# Fitting a nanobody to a helix and a strand edge

A binding site built from both helix and strand poses two chemical problems at once. An exposed strand offers backbone groups that need precisely placed hydrogen-bond partners, while the side chains of a neighboring helix call for complementary shape and charge. Here such a site lay on the AsnC/Lrp ligand-binding domain-containing transcription regulator of a Thorarchaeota archaeon, and the binder was a nanobody. All structures and binding changes were computed, not measured.

Target sequence: MIVVKIFLTIKVEPNYTDTVLSQLRSFKEVSQTCLVDRGCYDIIAIIDVESFEDYRVFSVDTLAKLSHLEDYTSFITLGV

Starting nanobody: QVQLQESGGGLVQAGESLRLSCAASGGTLSDYIMGWFRQAPGKEREFVASIFWASGNTYAMDFVKGRFTISRDNSKNTLYLQMNSLKPEDTAVYYCAAGLVFMSRRSEEFYLYWGQGTQVTVSS

Folding the sequences together gives this model.
């Protein structure tokens, strides 16, 4: 059961967007990804987890180990 | 709660190097991203570089890339910023900051704990 949805905005090092996108799509926690053509972001990812603790663990064990991430910002939603 | 204390600032001449330190106390840092920010007189505070404490993964802004290196010593709970080839434009108060990994990498509003800052002045 999915209880927590996180909206993740991501800025990627130039020329590495396809690499990072492929890595993101390999994680079970990542349910959706969208490329963004303009603005401060390159990728928008949706993270679906059963609890906030699962997201916190994903962030430390997985997200923080990805190469080529210049920035990200998480927005935690309470379902809709 | 994490407490942060910067040291190592001072007056140097252009082209010289300086190493900043930030001692952290009050907890383990494994869930934290640590960063350096700077604020020149009359300007907004700006992000310089960050390191994920556990993984050691780093990122630095282009305006310091190749000149500044962020690092940490896990045994001393200390964050470092090695600043080489300093320019007068690098003159600022430098702040050490800590944020939680799940929140953000660069945006200062997501950094929860801040040091009081250390002055770096680069003369020509």
């Amino acid at each position: 059961m999915i209880v927590v949805k996180i909206f993740l905005t991501i800025k990627v090092e130039p020329n590495y967007t396809d690499t990072v996108l492929s890595q993101l799509r390999s994680f079970k926690e990542v349910s959706q990804t969208c490329l963004v053509d303009r603005g401060c972001y390159d990728i928008i990812a949706i993270i679906d987890v059963e609890s906030f603790e699962d997201y916190r663990v994903f962030s430390v064990d997985t997200l923080a180990k990805l190469s080529h991430l210049e920035d990200y910002t998480s927005f935690i939603t309470l379902g809709v | 709660q994490v407490q942060l204390q910067e040291s190592g600032g001072g007056l140097v001449q252009a082209g010289e190097s300086l190493r900043l330190s930030c001692a952290a106390s009050g907890g383990t840092l494994s869930d934290y991203i640590m960063g350096w920010f700077r604020q020149a007189p009359g300007k907004e505070r700006e992000f310089v570089a960050s390191i994920f404490w556990a993984s050691g993964n780093t990122y630095a802004m282009d305006f310091v890339k190749g000149r500044f290196t962020i690092s940490r010593d896990n045994s001393k709970n200390t964050l470092y910023l090695q600043m080489n080839s300093l320019k007068p434009e690098d003159t600022a108060v430098y702040y050490c900051a800590a944020g939680l990994v799940f929140m953000s990498r660069r945006s200062e509003e997501f950094y929860l704990y801040w040091g009081q800052g250390t002055q770096v002045t680069v003369s020509s």

Residues are numbered sequentially along each chain, without an antibody numbering scheme. Each candidate carried swaps in the nanobody and was compared with the best design so far.

## Phe110→Ile

Phe110, in the CDR3 loop, rested against target Thr73. At first look, Phe110→Ile was predicted to hurt binding, and it was dropped. The complex could not be modeled reliably, leaving the cause unclear.

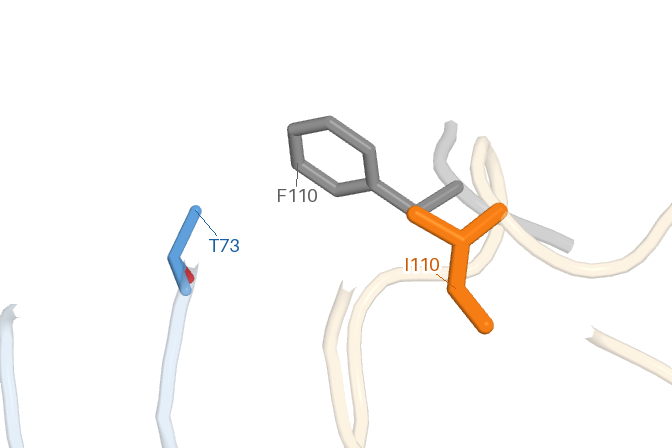
Phe110→Ile near target Thr73, with the old side chain gray, the new one orange and target residues blue. Here and below, any dashes link polar atoms that lie close in one sampled model; a bond that most other predictions lack is treated as absent in the text.

## Ala54→Ser

Ala54, in CDR2, had no stable contact with the target. The modeled complex suggested that Ala54→Ser tightened binding, making this the best design so far. The serine only grazed target Val60, too little contact to explain the gain.

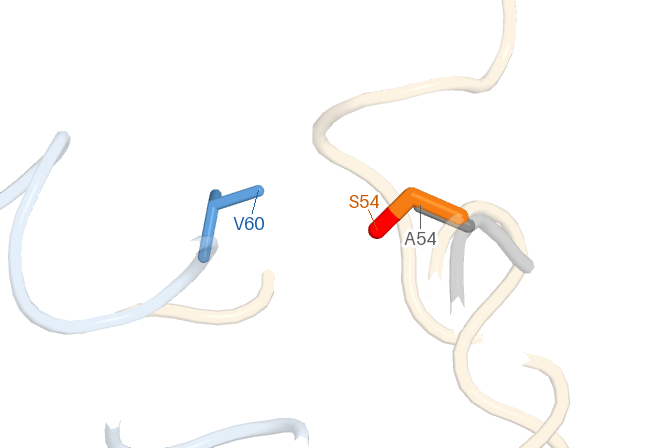
Ala54→Ser near target Val60.

## Met34→Leu, Phe52→Thr and Ser107→Arg

Met34 in CDR1 lacked a lasting target contact, Phe52 in CDR2 lay against target Ala64 and Tyr72, and Ser107 in CDR3 brushed target Asp71 and Thr73. With these swaps, predicted binding ended up far worse, and all were discarded. No dependable pose emerged, and blame could not be divided among them.

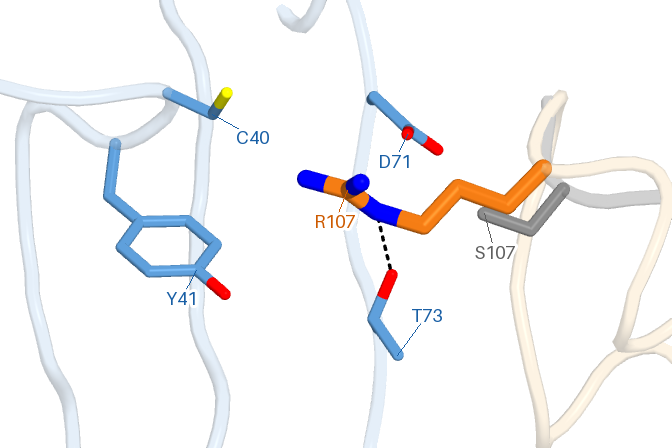
Ser107→Arg with target Cys40, Tyr41, Asp71 and Thr73.

## Asn57→Tyr, Ser107→Val and Phe110→Tyr

Asn57, in CDR2, hydrogen-bonded to the backbone of target Leu66, while Ser107 and Phe110 sat by target Thr73. The prediction was that this candidate hurt binding badly, so it was set aside. Its placement was uncertain, although replacing a compact amide with a bulky ring may have disrupted the backbone bond.

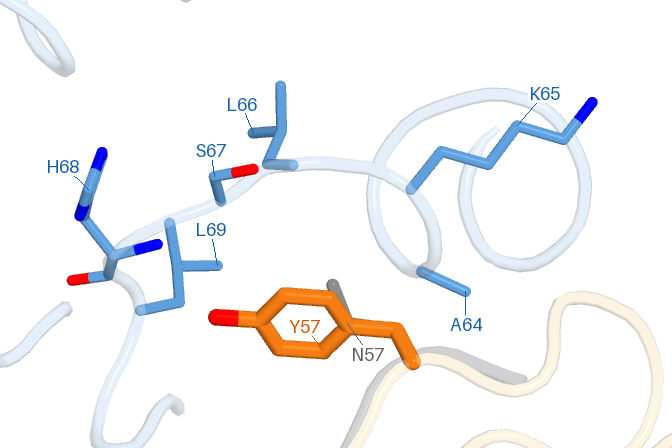
Asn57→Tyr, overlaid on the earlier design's pose, with target residues Ala64 through Leu69.

## Phe110→Glu

This swap put a negative charge in place of the ring touching target Thr73. The model suggested looser binding, and Phe110 stayed. The glutamate found no steady partner, and binder Met103 lost a backbone hydrogen bond to target Ser74. In this setting, the ring probably helped seat CDR3.

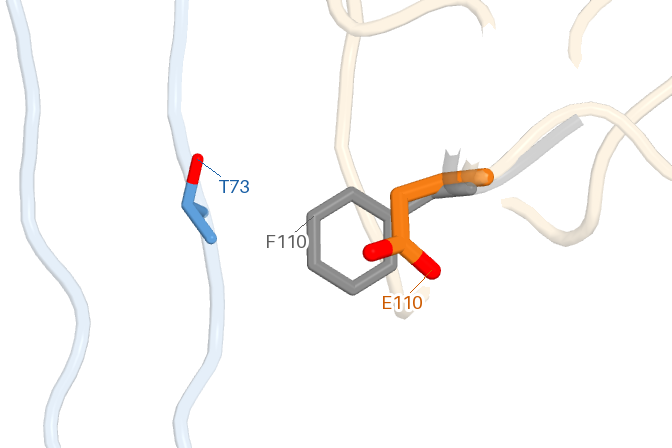
Phe110→Glu near target Thr73.

## Phe52→Val, Asn57→Ser and Met103→Phe

Binder Phe52 covered target Ala64 and Tyr72, Asn57 bonded to target Leu66, and Met103 in CDR3 paired its backbone with target Ser74. The resulting candidate was expected to bind far worse and was rejected.

Phe103 kept the backbone pairing, but Val52 and Ser57 only skimmed the target, and binder Ser55 lost its bond to the backbone of target Ala64. New contacts from binder Phe102, Ser104 and Arg105 apparently could not offset the weakened CDR2 grip.

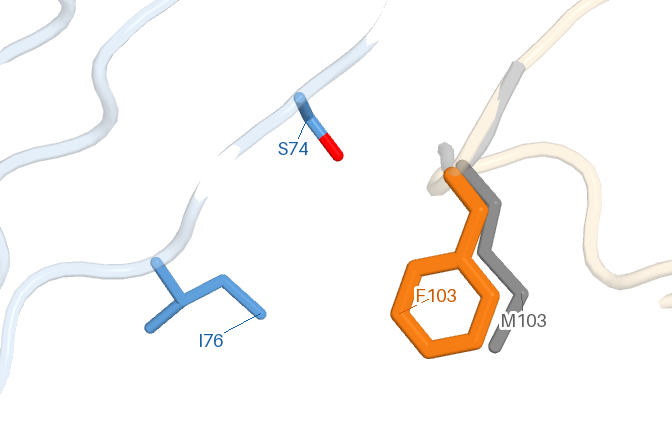
Met103→Phe with target Ser74 and Ile76.

## Asp31→Tyr and Phe102→Ile

Asp31, in CDR1, formed a salt bridge with target Arg56. Phe102, in CDR3, nestled against target Phe52, Tyr55 and Ile76. Together the swaps were predicted to hurt binding, and neither was kept.

Tyr31 hydrogen-bonded to target Arg56 and lay against it and Val60, but offered no countercharge. Ile102 exchanged target Ile76 for Arg56. Binder Val101 also lost target Val60, and Met103 lost a bond to target Ser74. The missing salt bridge was one plausible cause among several.

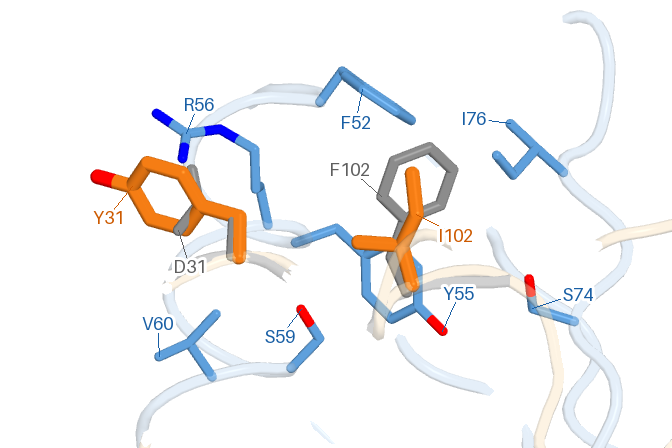
Phe102→Ile and Asp31→Tyr with target Phe52, Tyr55, Arg56, Val60 and Ile76.

## Asn57→Ser

Here the asparagine bonded to the backbone of target Leu66 was shortened, with nothing else changed. The modeled complex indicated looser binding, so Asn57 remained. Serine merely brushed target Ala64, although binder Ser104 gained contact with target Thr73. The shorter side chain probably could not reach the backbone group that the amide had satisfied.

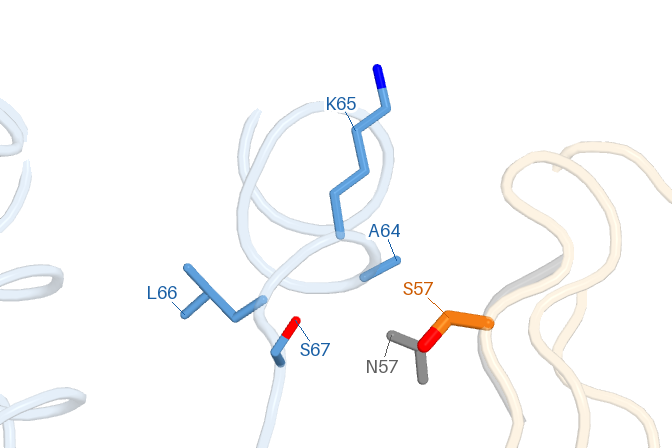
Asn57→Ser with target Ala64, Lys65, Leu66 and Ser67.

## Thr58→Ser, Ser107→Arg and Phe110→Glu

Thr58, in CDR2, made no regular target contact. Ser107 lightly touched target Asp71 and Thr73, and Phe110 leaned on the same threonine. With all three swaps, the nanobody was predicted to bind better and became the best design so far.

Arg107 now lay against target Thr73, while Ser58 and Glu110 had no steady partners. Binder Asn57 gained backbone partners in target Ala64 and Lys65, and Ser55 met that lysine, though CDR3 lost backbone bonds at positions 102, 103 and 105. Since Glu110 alone had been unfavorable, the arginine may have taken over the ring's role, but no candidate isolated it.

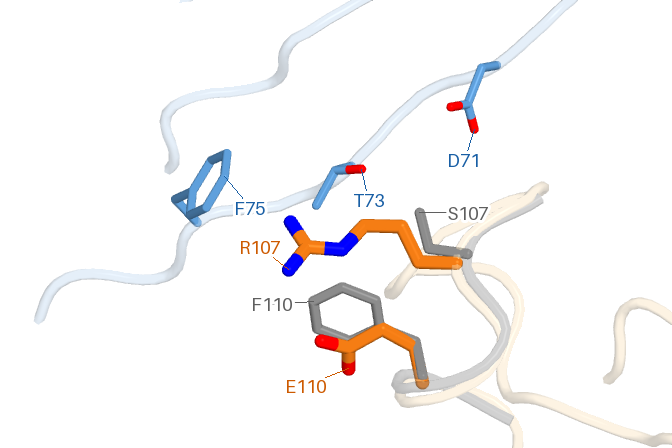
Ser107→Arg and Phe110→Glu with target Asp71, Thr73 and Phe75.

## Asp31→Phe and Val101→Thr

Asp31 paired with target Arg56 and touched Val60. Val101, in CDR3, fitted against target Ser59 and Val60 and bonded through its backbone to Tyr72. These swaps looked very damaging to predicted binding and were dropped.

Phe31 touched both former partners without the salt bridge. Thr101 kept its backbone bond but lost target Val60. Losing charge pairing and putting a hydroxyl on a nonpolar patch could both have contributed.

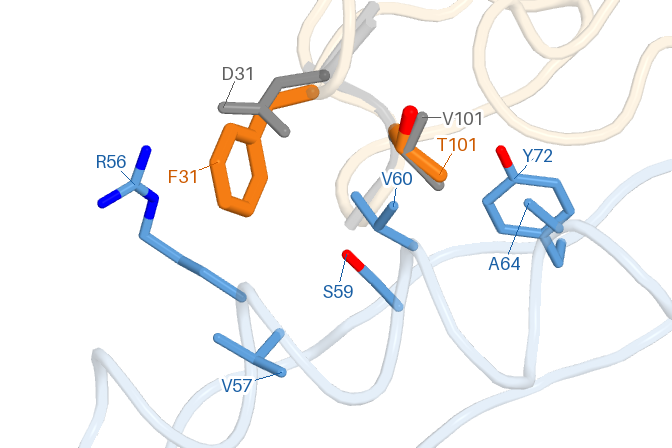
Val101→Thr and Asp31→Phe with target Arg56, Ser59, Val60 and Tyr72.

## Arg106→His

Arg106, in CDR3, lay along target Asp71 and bonded to it through the backbone. The model suggested that histidine loosened binding greatly, so arginine stayed.

His106 preserved both contacts and added a bond to the backbone of target Glu70, while binder Tyr59 reached target Glu13. The contacts therefore did not explain the loss. A mostly neutral histidine may simply have suited this acidic stretch less than a positive arginine.

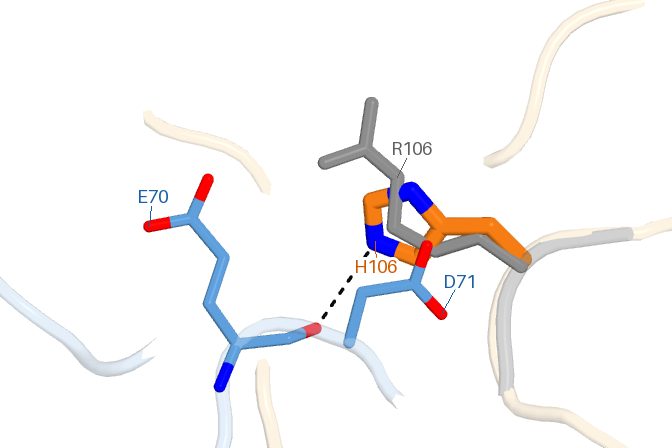
Arg106→His with target Glu70 and Asp71.

## Ile33→Pro, Met103→Phe and Glu110→Gln

Ile33 in CDR1 grazed target Tyr72, Met103 paired backbones with target Ser74, and Glu110 had no fixed partner. This candidate ended up with far worse predicted binding and was abandoned. No trustworthy complex was obtained. Proline, which constrains the backbone and lacks an amide hydrogen, might have distorted CDR1, but it was never tested alone.

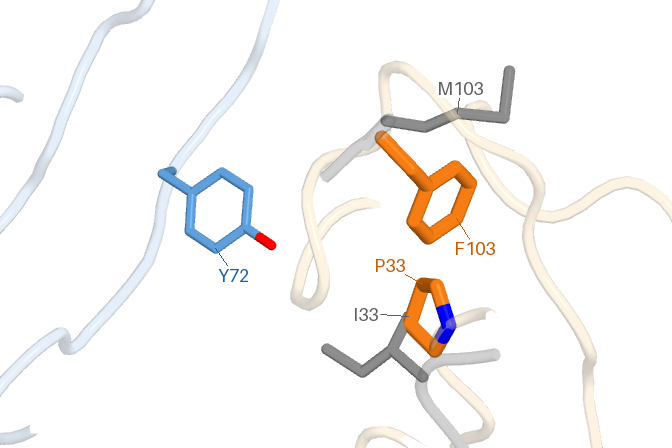
Met103→Phe and Ile33→Pro with target Tyr72.

## Met34→Leu and Phe102→Leu

Met34 had no steady target contact, whereas Phe102 sat against target Phe52, Tyr55 and Ile76. The pair of swaps was predicted to help binding and gave a new best design so far.

Leu34 likewise had no target partner. Leu102 traded target Ile76 for Arg56 and regained a backbone bond to Tyr55. Binder Met103 recovered a bond to target Ser74, Asp31 settled against target Arg56, and Ser55 left target Lys65. Leucine may have let the loop seat better, although Ile102 had made the same contacts in an unfavorable pair, and Leu34 could share the credit.

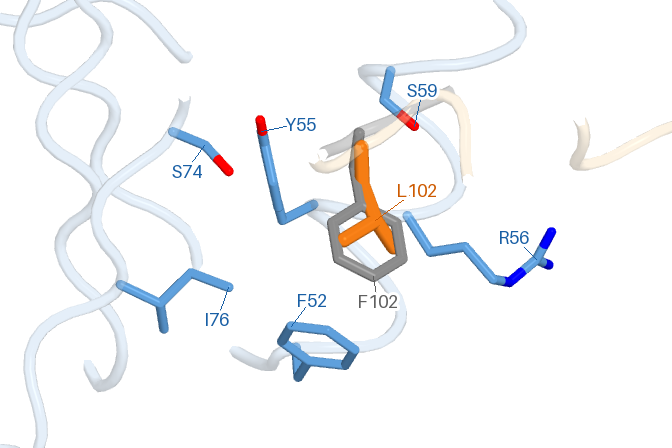
Phe102→Leu with target Phe52, Tyr55, Arg56, Ser74 and Ile76.

## Ser54→Thr and Arg106→Gly

Ser54 just reached target Val60, and Arg106 rested on target Asp71. Modeling pointed to much looser binding, and both swaps were rejected. The pose was unreliable, but glycine removed the charge and added flexibility, either of which might have unsettled CDR3.

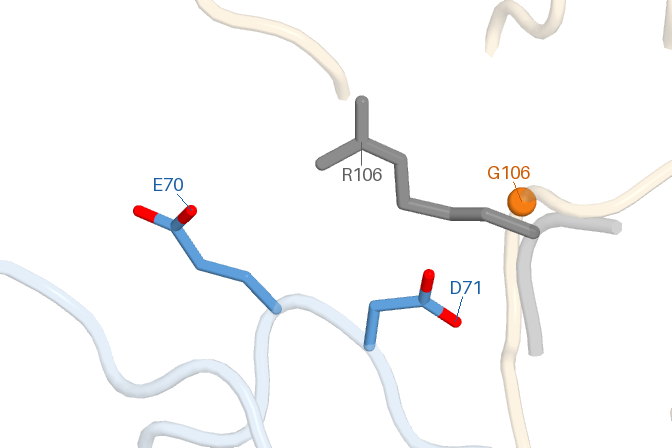
Arg106→Gly, overlaid on the earlier design's pose, with target Glu70 and Asp71.

## Phe52→Ile, Tyr59→Phe and Arg106→Phe

Binder Phe52 touched target Ala64 and Tyr72, Tyr59 in CDR2 touched target Glu70, and Arg106 touched target Asp71. The altered nanobody was expected to bind far worse and was not kept. No convincing arrangement was found, though losing a hydroxyl and a positive charge beside two acids was plausibly costly.

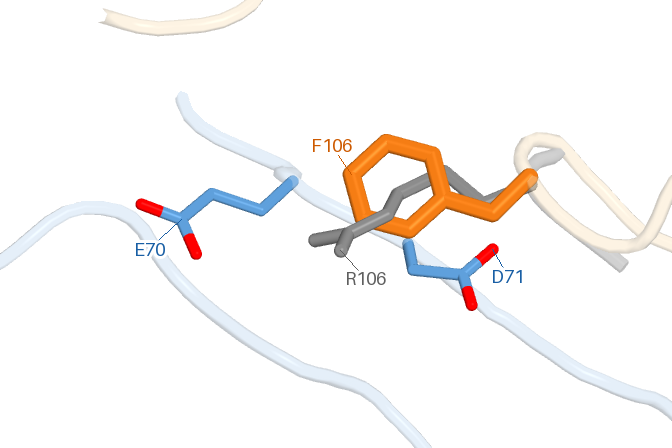
Arg106→Phe with target Glu70 and Asp71.

## Phe52→Thr

This swap alone replaced the binder ring spanning target Ala64 and Tyr72. It was predicted to hurt binding severely, and phenylalanine was retained. The model could not place the nanobody with confidence. Threonine, like valine and isoleucine, probably lacked the broad surface needed here, and this swap could have accounted for the loss when it accompanied Leu34 and Arg107.

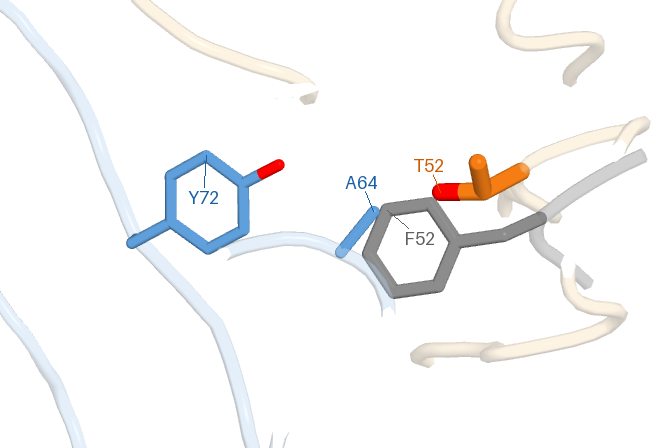
Phe52→Thr with target Ala64 and Tyr72.

## The resulting design

The best design overall carried Met34→Leu, Ala54→Ser, Thr58→Ser, Phe102→Leu, Ser107→Arg and Phe110→Glu. Its interface was modeled confidently, and its predicted binding was far better than the starting nanobody's.

Final nanobody: QVQLQESGGGLVQAGESLRLSCAASGGTLSDYILGWFRQAPGKEREFVASIFWSSGNSYAMDFVKGRFTISRDNSKNTLYLQMNSLKPEDTAVYYCAAGLVLMSRRREEEYLYWGQGTQVTVSS

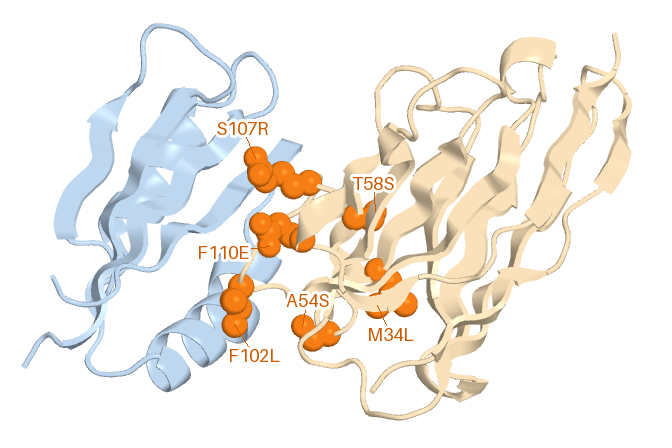
The final complex, with the target pale blue, the binder pale orange and side chains that differ from the start as orange spheres.

## What this target asks of a binder

The predictions favored a CDR3 whose backbone, at positions 101 to 106, hydrogen-bonded along the target strand from Asp71 to Ser74. Nonpolar Val101 and Leu102 covered the adjacent target helix, while Arg106 lay beside target Asp71 and Arg107 against target Thr73. Around this core, the favored binder had an aromatic ring at 52, an amide at 57 reaching the target backbone, serine at 54 and, less certainly, an acid at 31 facing target Arg56.

The predictions argued against shrinking binder Phe52, shortening Asn57 or replacing Arg106. Giving up the Phe110 ring was favored only alongside Arg107 and Ser58, so that swap is best avoided on its own.